# Substitutions in a nanobody against a staphylococcal YueH-like protein

The starting design was a 124-residue nanobody (VHH) directed at a YueH-like family protein from Staphylococcus. Every structure and every effect on binding described here came from computation, not from experiment.

Target sequence: MIIKQLSEQNEIINVYLYEHVHHSYYMIAIPDMFWSVELNAQLNEQEINEELIMQLFTFKEESEALRIASQLSKWIIKDLKENNE

Starting nanobody: EVQLVESGGGLVKPGGSLRLSCAASGFTFEKGFMAWFRQAPGKEREFVSAILASGNTAYADSVKGRFTISRDNAKNSLYLQMNSLRAEDTAVYYCAAVRVDPNSPDPLDRKWYWGQGTLVTVSS

Predicted structure:
Amino acid sequence: MIIKQLSEQNEIINVYLYEHVHHSYYMIAIPDMFWSVELNAQLNEQEINEELIMQLFTFKEESEALRIASQLSKWIIKDLKENNE
Amino acid sequence: EVQLVESGGGLVKPGGSLRLSCAASGFTFEKGFMAWFRQAPGKEREFVSAILASGNTAYADSVKGRFTISRDNAKNSLYLQMNSLRAEDTAVYYCAAVRVDPNSPDPLDRKWYWGQGTLVTVSS
Repeated sequence: MIIKQLSEQNEIINVYLYEHVHHSYYMIAIPDMFWSVELNAQLNEQEINEELIMQLFTFKEESEALRIASQLSKWIIKDLKENNE
Repeated sequence: EVQLVESGGGLVKPGGSLRLSCAASGFTFEKGFMAWFRQAPGKEREFVSAILASGNTAYADSVKGRFTISRDNAKNSLYLQMNSLRAEDTAVYYCAAVRVDPNSPDPLDRKWYWGQGTLVTVSS
């Protein structure tokens, strides 16, 4: 499990990321947003980014959804790459 | 330049159908996030439907079962089939896309692109 820090409205919030034990799913939890998502671990870079955008813009402004999705995607891609090689 | 041009709007009676089209140019169409939004007079723009690079689709609850999003990669076109139209569906409908921001060196930095909109009026 990885804990990262995200800037949100001049506050720093925790982001919890981990790959499921069977490597089928990737989990993101952001308790301060009351939000979590399960992503298929086989998704490519673009698919991960788009799924996150779709989830986030339902409760974030469109520009914030893009910013947050970009940062989460970078962390997820790096972690998946390190776990598999 | 990225361009999105909507068409197919018009006047229709309640219970009728319309098919909206969005012609896209200036980016690789087949593998990108595309969506329809709408804005009624005096209201904020709201999500209607999306199709993701994976092919997965999403719909706002208010249109689920009545609207169908699709795309034709050969024609670089996005479609919205609207059935069982209601007065509350009256709005300007916008085609939208999310693509890499050409002004950013980061390939994960994305930008919203919007069409000019097409008016749908549902009225007796």

Residues are numbered sequentially along each chain, not by an antibody scheme.

In the starting model, the nanobody's F33 (CDR1), F47 (framework), A50 and A58 (CDR2) gathered around target M54. In CDR3, V98, R110 and W112 lay against target L66, while L108 reached target E45, S73 and K74, and D106 formed a salt bridge with that lysine. Each candidate was made from the parent sequence, meaning the best design so far, and compared with it.

## K31S

Predicted binding was essentially unchanged by K31S. This CDR1 residue hydrogen-bonded to target Q46 through the backbone both before and after, which suggests that the side chain mattered little. Lysine was retained.

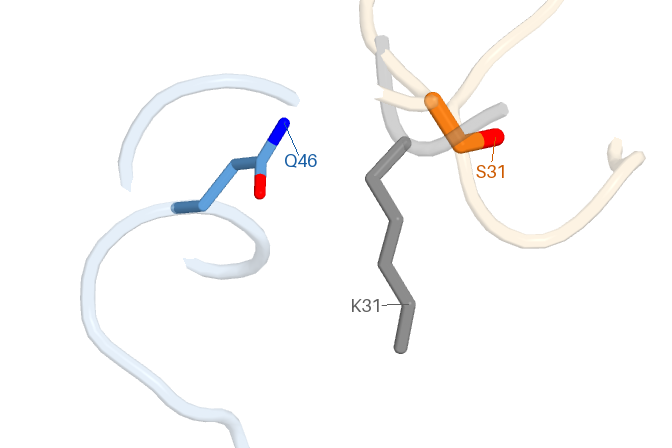
K31S beside target Q46, with the old side chain in gray, the new one in orange and the target in blue. Throughout, dashed lines are the polar contacts of just the one model drawn; a bond that most other predictions lack is treated as absent in the text.

## A58I

A58I, in CDR2, weakened predicted binding. Alanine had rested against target M54, where a branched isoleucine may have lacked room, although the candidate could not be placed reliably. Alanine stayed.

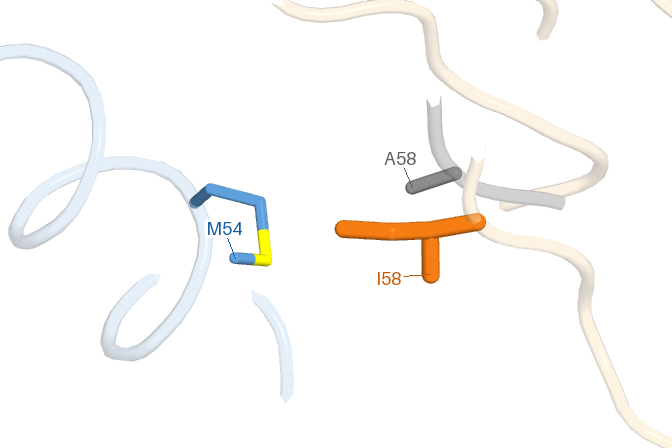
A58I next to target M54.

## R110E

With R110E in CDR3, predicted binding was weaker. Arginine had lain against target L66, and the glutamate variant gave no trustworthy structure. A shorter, negative side chain plausibly suited this glutamate-rich surface less well. The parent sequence was kept.

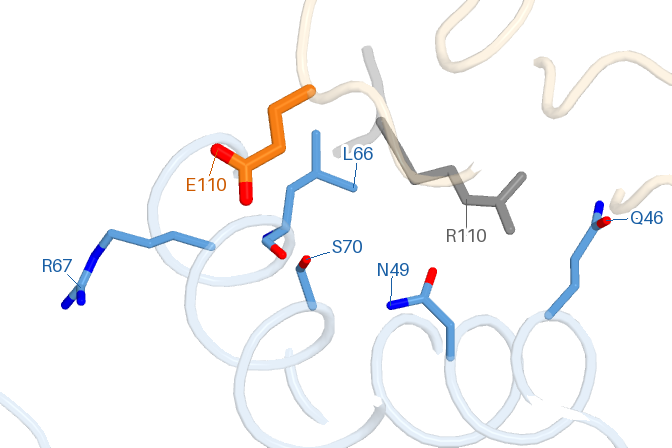
R110E with target Q46, N49, L66, R67 and S70.

## G32Y

The CDR1 substitution G32Y made predicted binding much weaker and was dropped. Glycine had only grazed target Q46 and E50. The candidate's placement was uncertain, but tyrosine could have crowded the loop or disturbed a backbone shape that needed glycine.

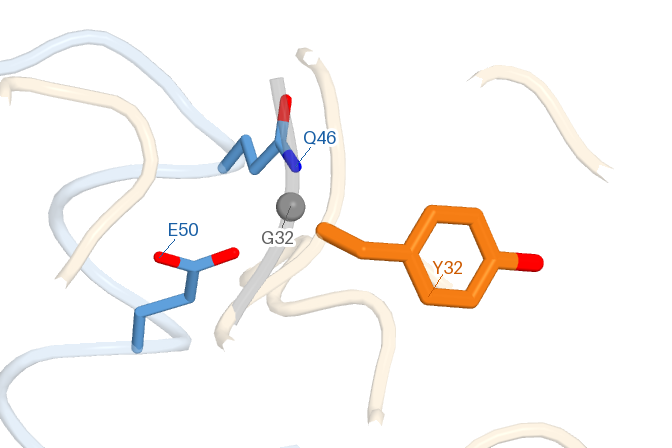
G32Y laid onto the parent's pose, near target Q46 and E50.

## W112F

Predicted binding became much stronger with W112F in CDR3. Phenylalanine kept tryptophan's contacts with target E62 and L66 and also reached F57. Nearby, nanobody V98 met target F57 and nanobody F47 met target T58, suggesting that the smaller ring let the hydrophobic surfaces settle together.

Backbone hydrogen bonds shifted too: those from nanobody K31, F33 and A53 disappeared, while P107 gained one to target Q46. This candidate became the parent sequence.

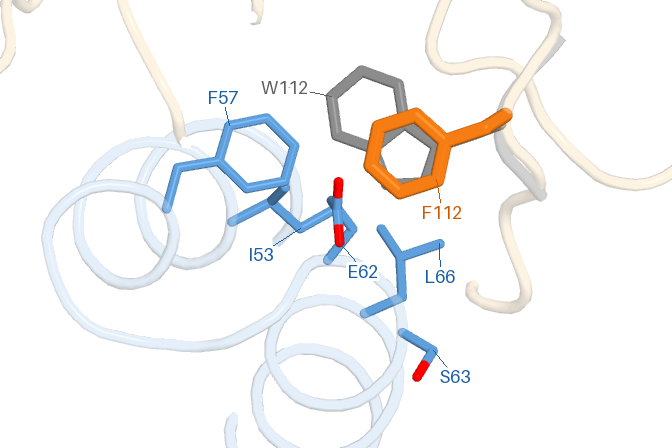
W112F among target I53, F57, E62 and L66.

## L108V and D109P

Together, L108V and D109P gave much weaker predicted binding. At CDR3 position 108, valine kept target E45 and N49 but traded S73 and K74 for S70. Proline at 109 met target N49, whereas aspartate had only brushed S70.

Nanobody P107 and R110 lost their hydrogen bonds to target Q46, V98 left target F57, and D106 approached the like-charged target E45. The loop had apparently shifted, though neither substitution could be blamed alone. Both were discarded.

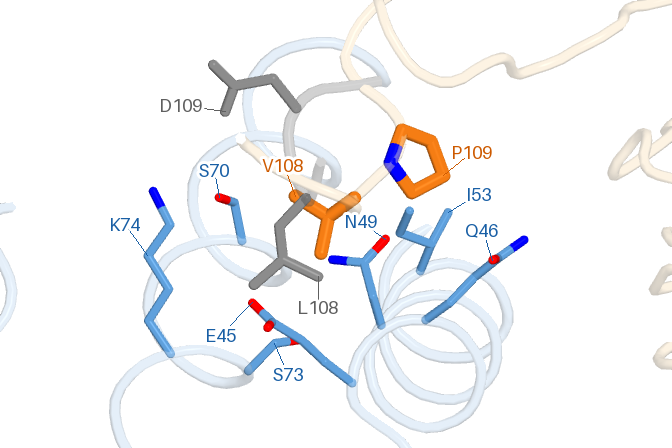
L108V and D109P with target E45, N49, S70, S73 and K74.

## A53K and D106W

The candidate carrying A53K and D106W was predicted to bind much more weakly and was set aside. In the parent, A53 of CDR2 had skimmed target E50, and D106 of CDR3 had paired with target K74. Tryptophan cannot form that salt bridge, and lysine added bulk at 53, but without a dependable structure or single substitutions the cause stayed unresolved.

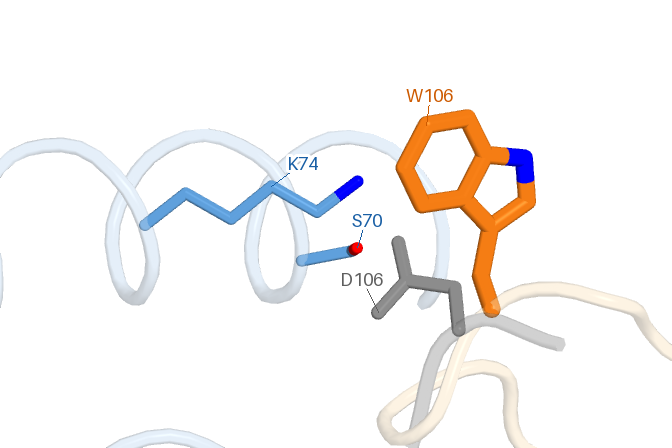
D106W near target S70 and K74.

## F33N

F33N sharply weakened predicted binding. The CDR1 phenylalanine had spread across target E50, I53, M54 and F57, whereas asparagine offered only a hydrogen bond to E50. Nanobody L52 also lost contact with target E51, and R110 no longer packed against target E50. The polar bond seemed a poor exchange for broad hydrophobic coverage, and phenylalanine remained.

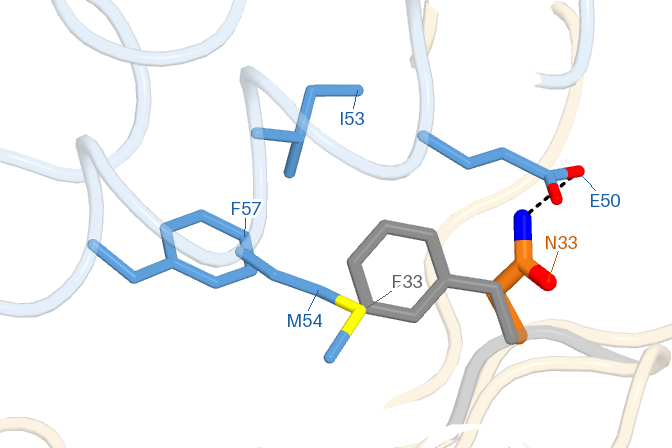
F33N facing target E50, I53, M54 and F57.

## V98D

Much weaker predicted binding followed V98D in CDR3. Valine had touched the ring of target F57. No reliable arrangement emerged for the aspartate variant, but burying a charge beside a hydrophobic patch was probably costly. The substitution was not kept.

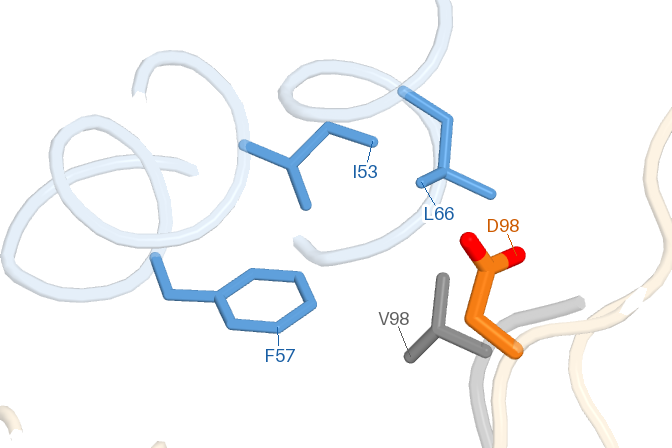
V98D superimposed on the parent's pose, with target I53, F57 and L66.

## F33Y

For F33Y, predicted binding was much weaker. Tyrosine still lay on target E50 and I53 but lost phenylalanine's contacts with M54 and F57, and nanobody L52 parted from target E51. The added hydroxyl may have displaced the ring from a snug nonpolar site, a risk even in conservative substitutions. The parent sequence stood.

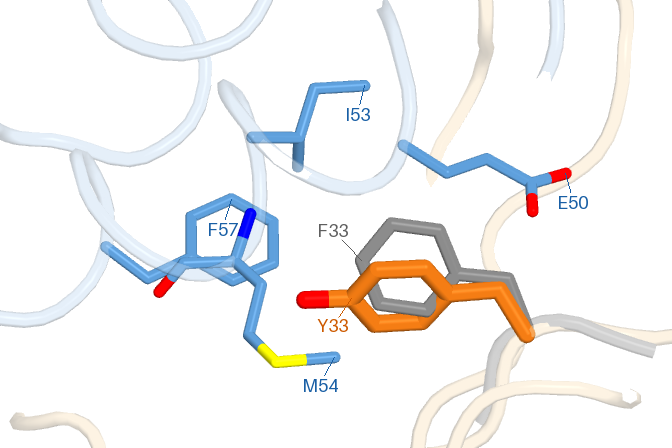
F33Y against target E50, I53, M54 and F57.

## V98W

V98W left predicted binding far weaker. Tryptophan kept valine's contact with target F57 and added I53, but nanobody F33 lost target M54, L52 lost target E51, and L108 moved from target S73 to S70. The large ring apparently gained contact at its neighbors' expense, and valine was retained.

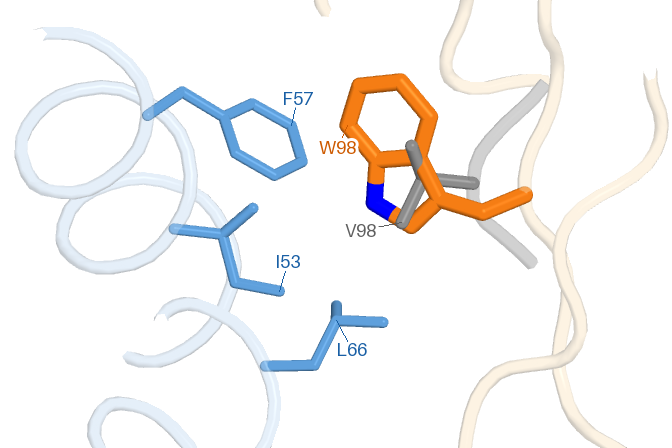
V98W beside target I53, F57 and L66.

## D106R

The charge reversal D106R produced much weaker predicted binding and was rejected. Aspartate had formed a salt bridge with target K74, which arginine would be expected to repel. That explanation remained an inference, since the candidate's position on the target was uncertain.

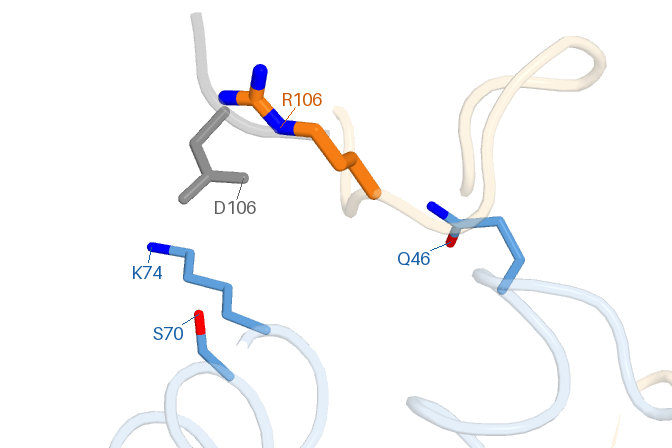
D106R overlaid on the parent's pose, near target Q46, S70 and K74.

## D106W and R110Y

Predicted binding was stronger when D106W was combined with R110Y. In the parent, R110 had hydrogen-bonded to target Q46 and N49, leaned on E50, I53 and L66, and formed a salt bridge with E50. Tyrosine instead lay across target N49, E50 and I53 and hydrogen-bonded to E50. At 106, tryptophan gave up the salt bridge and only grazed target K74.

Nanobody L108 gained a backbone hydrogen bond to target N49 and lost contact with K74, while nanobody P107 lost its bond to target Q46. Tyrosine's ring and hydroxyl plausibly suited this partly polar patch, but neither substitution was tested alone. Both entered the parent sequence.

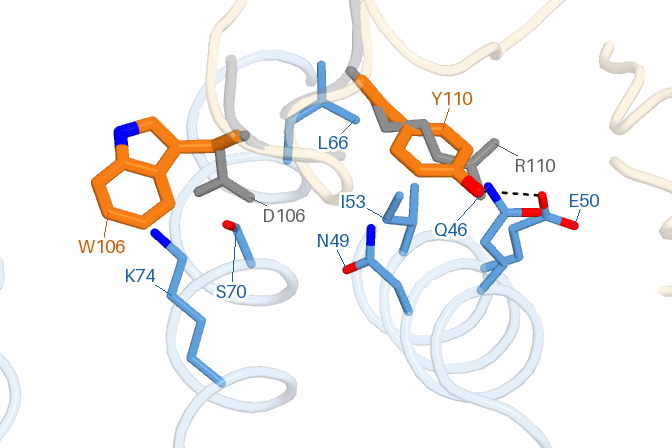
D106W and R110Y with target Q46, N49, E50, I53 and K74.

## F33A

Trimming the CDR1 ring with F33A made predicted binding much weaker. The candidate could not be modelled with confidence, but a methyl group was unlikely to cover target E50, I53, M54 and F57 as phenylalanine had. F33 stayed.

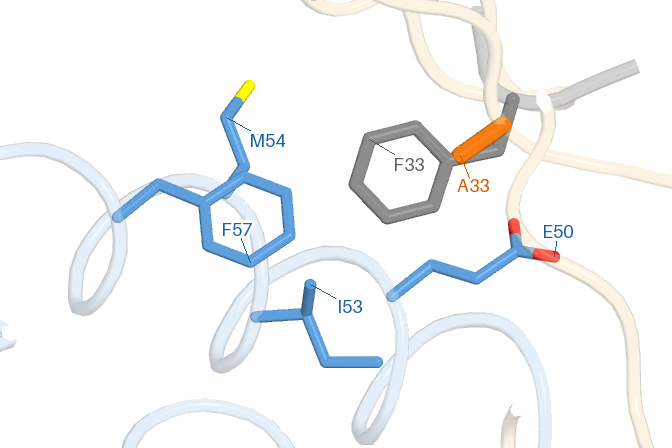
F33A opposite target E50, I53, M54 and F57.

## A58W and Y110H

Pairing A58W with Y110H led to far weaker predicted binding, and neither was carried forward. Alanine had sat against target M54, and tyrosine against target N49, E50 and I53. Tryptophan may have been too bulky, or histidine a poorer cover for that patch. The resulting structure was too uncertain to distinguish these explanations.

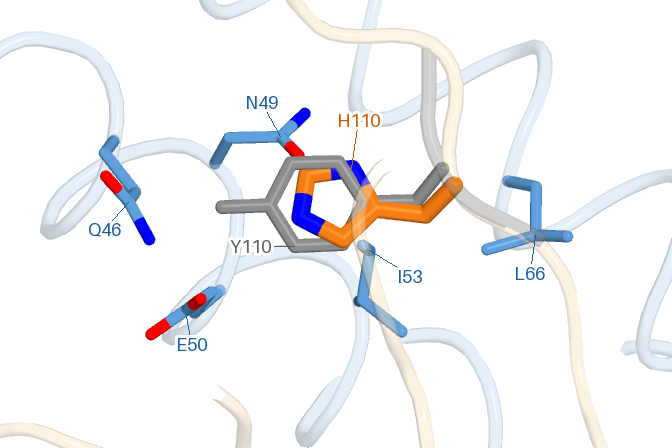
Y110H near target Q46, N49, E50, I53 and L66.

## F112I

F112I strengthened predicted binding. Isoleucine touched the same target residues as phenylalanine, F57, E62 and L66, so its own contacts did not explain the gain. Nanobody V98, however, now reached target I53, hinting that less bulk at 112 again allowed a closer fit. The substitution was kept.

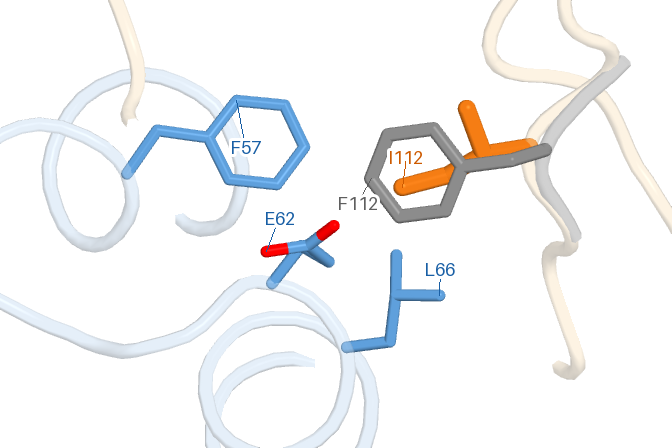
F112I among target F57, E62 and L66.

## The resulting design: D106W, R110Y and W112I

The best design overall carried D106W, R110Y and W112I, the last reached by way of phenylalanine. Its predicted binding was much stronger than that of the start, and its interface was modelled with confidence.

Final nanobody: EVQLVESGGGLVKPGGSLRLSCAASGFTFEKGFMAWFRQAPGKEREFVSAILASGNTAYADSVKGRFTISRDNAKNSLYLQMNSLRAEDTAVYYCAAVRVDPNSPWPLDYKIYWGQGTLVTVSS

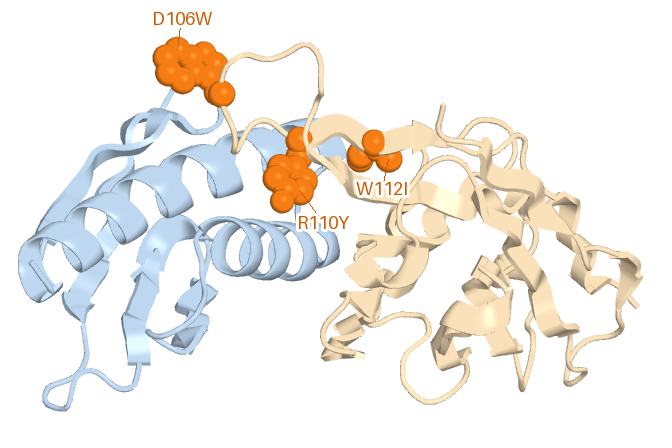
The whole final complex, with the target in pale blue, the nanobody in pale orange and the side chains that differ from the start as orange spheres.

## What the predictions favored

The predictions favored close hydrophobic coverage of the target's helical surface at I53, M54, F57 and L66. Nanobody position 33 needed phenylalanine, which far outperformed asparagine, tyrosine and alanine. Position 98 favored compact, nonpolar valine, and at 112 isoleucine surpassed phenylalanine, which surpassed tryptophan. Framework F37 and F47 also lay against target F57, while A50, L52 and A58 of CDR2 surrounded target M54.

Polar contacts bordered this core. Nanobody Y110 hydrogen-bonded to target E50, N56 to target E51, and L108 through the backbone to target N49, while framework R45 formed a salt bridge with target E62. Tyrosine at 110 and tryptophan at 106 were supported only as a pair, in which the salt bridge to target K74 was dispensable.

The predictions argued against added bulk at nanobody positions 32, 58 and 98, negative charge at 98 or 110, arginine at 106, and the combination of valine at 108 with proline at 109.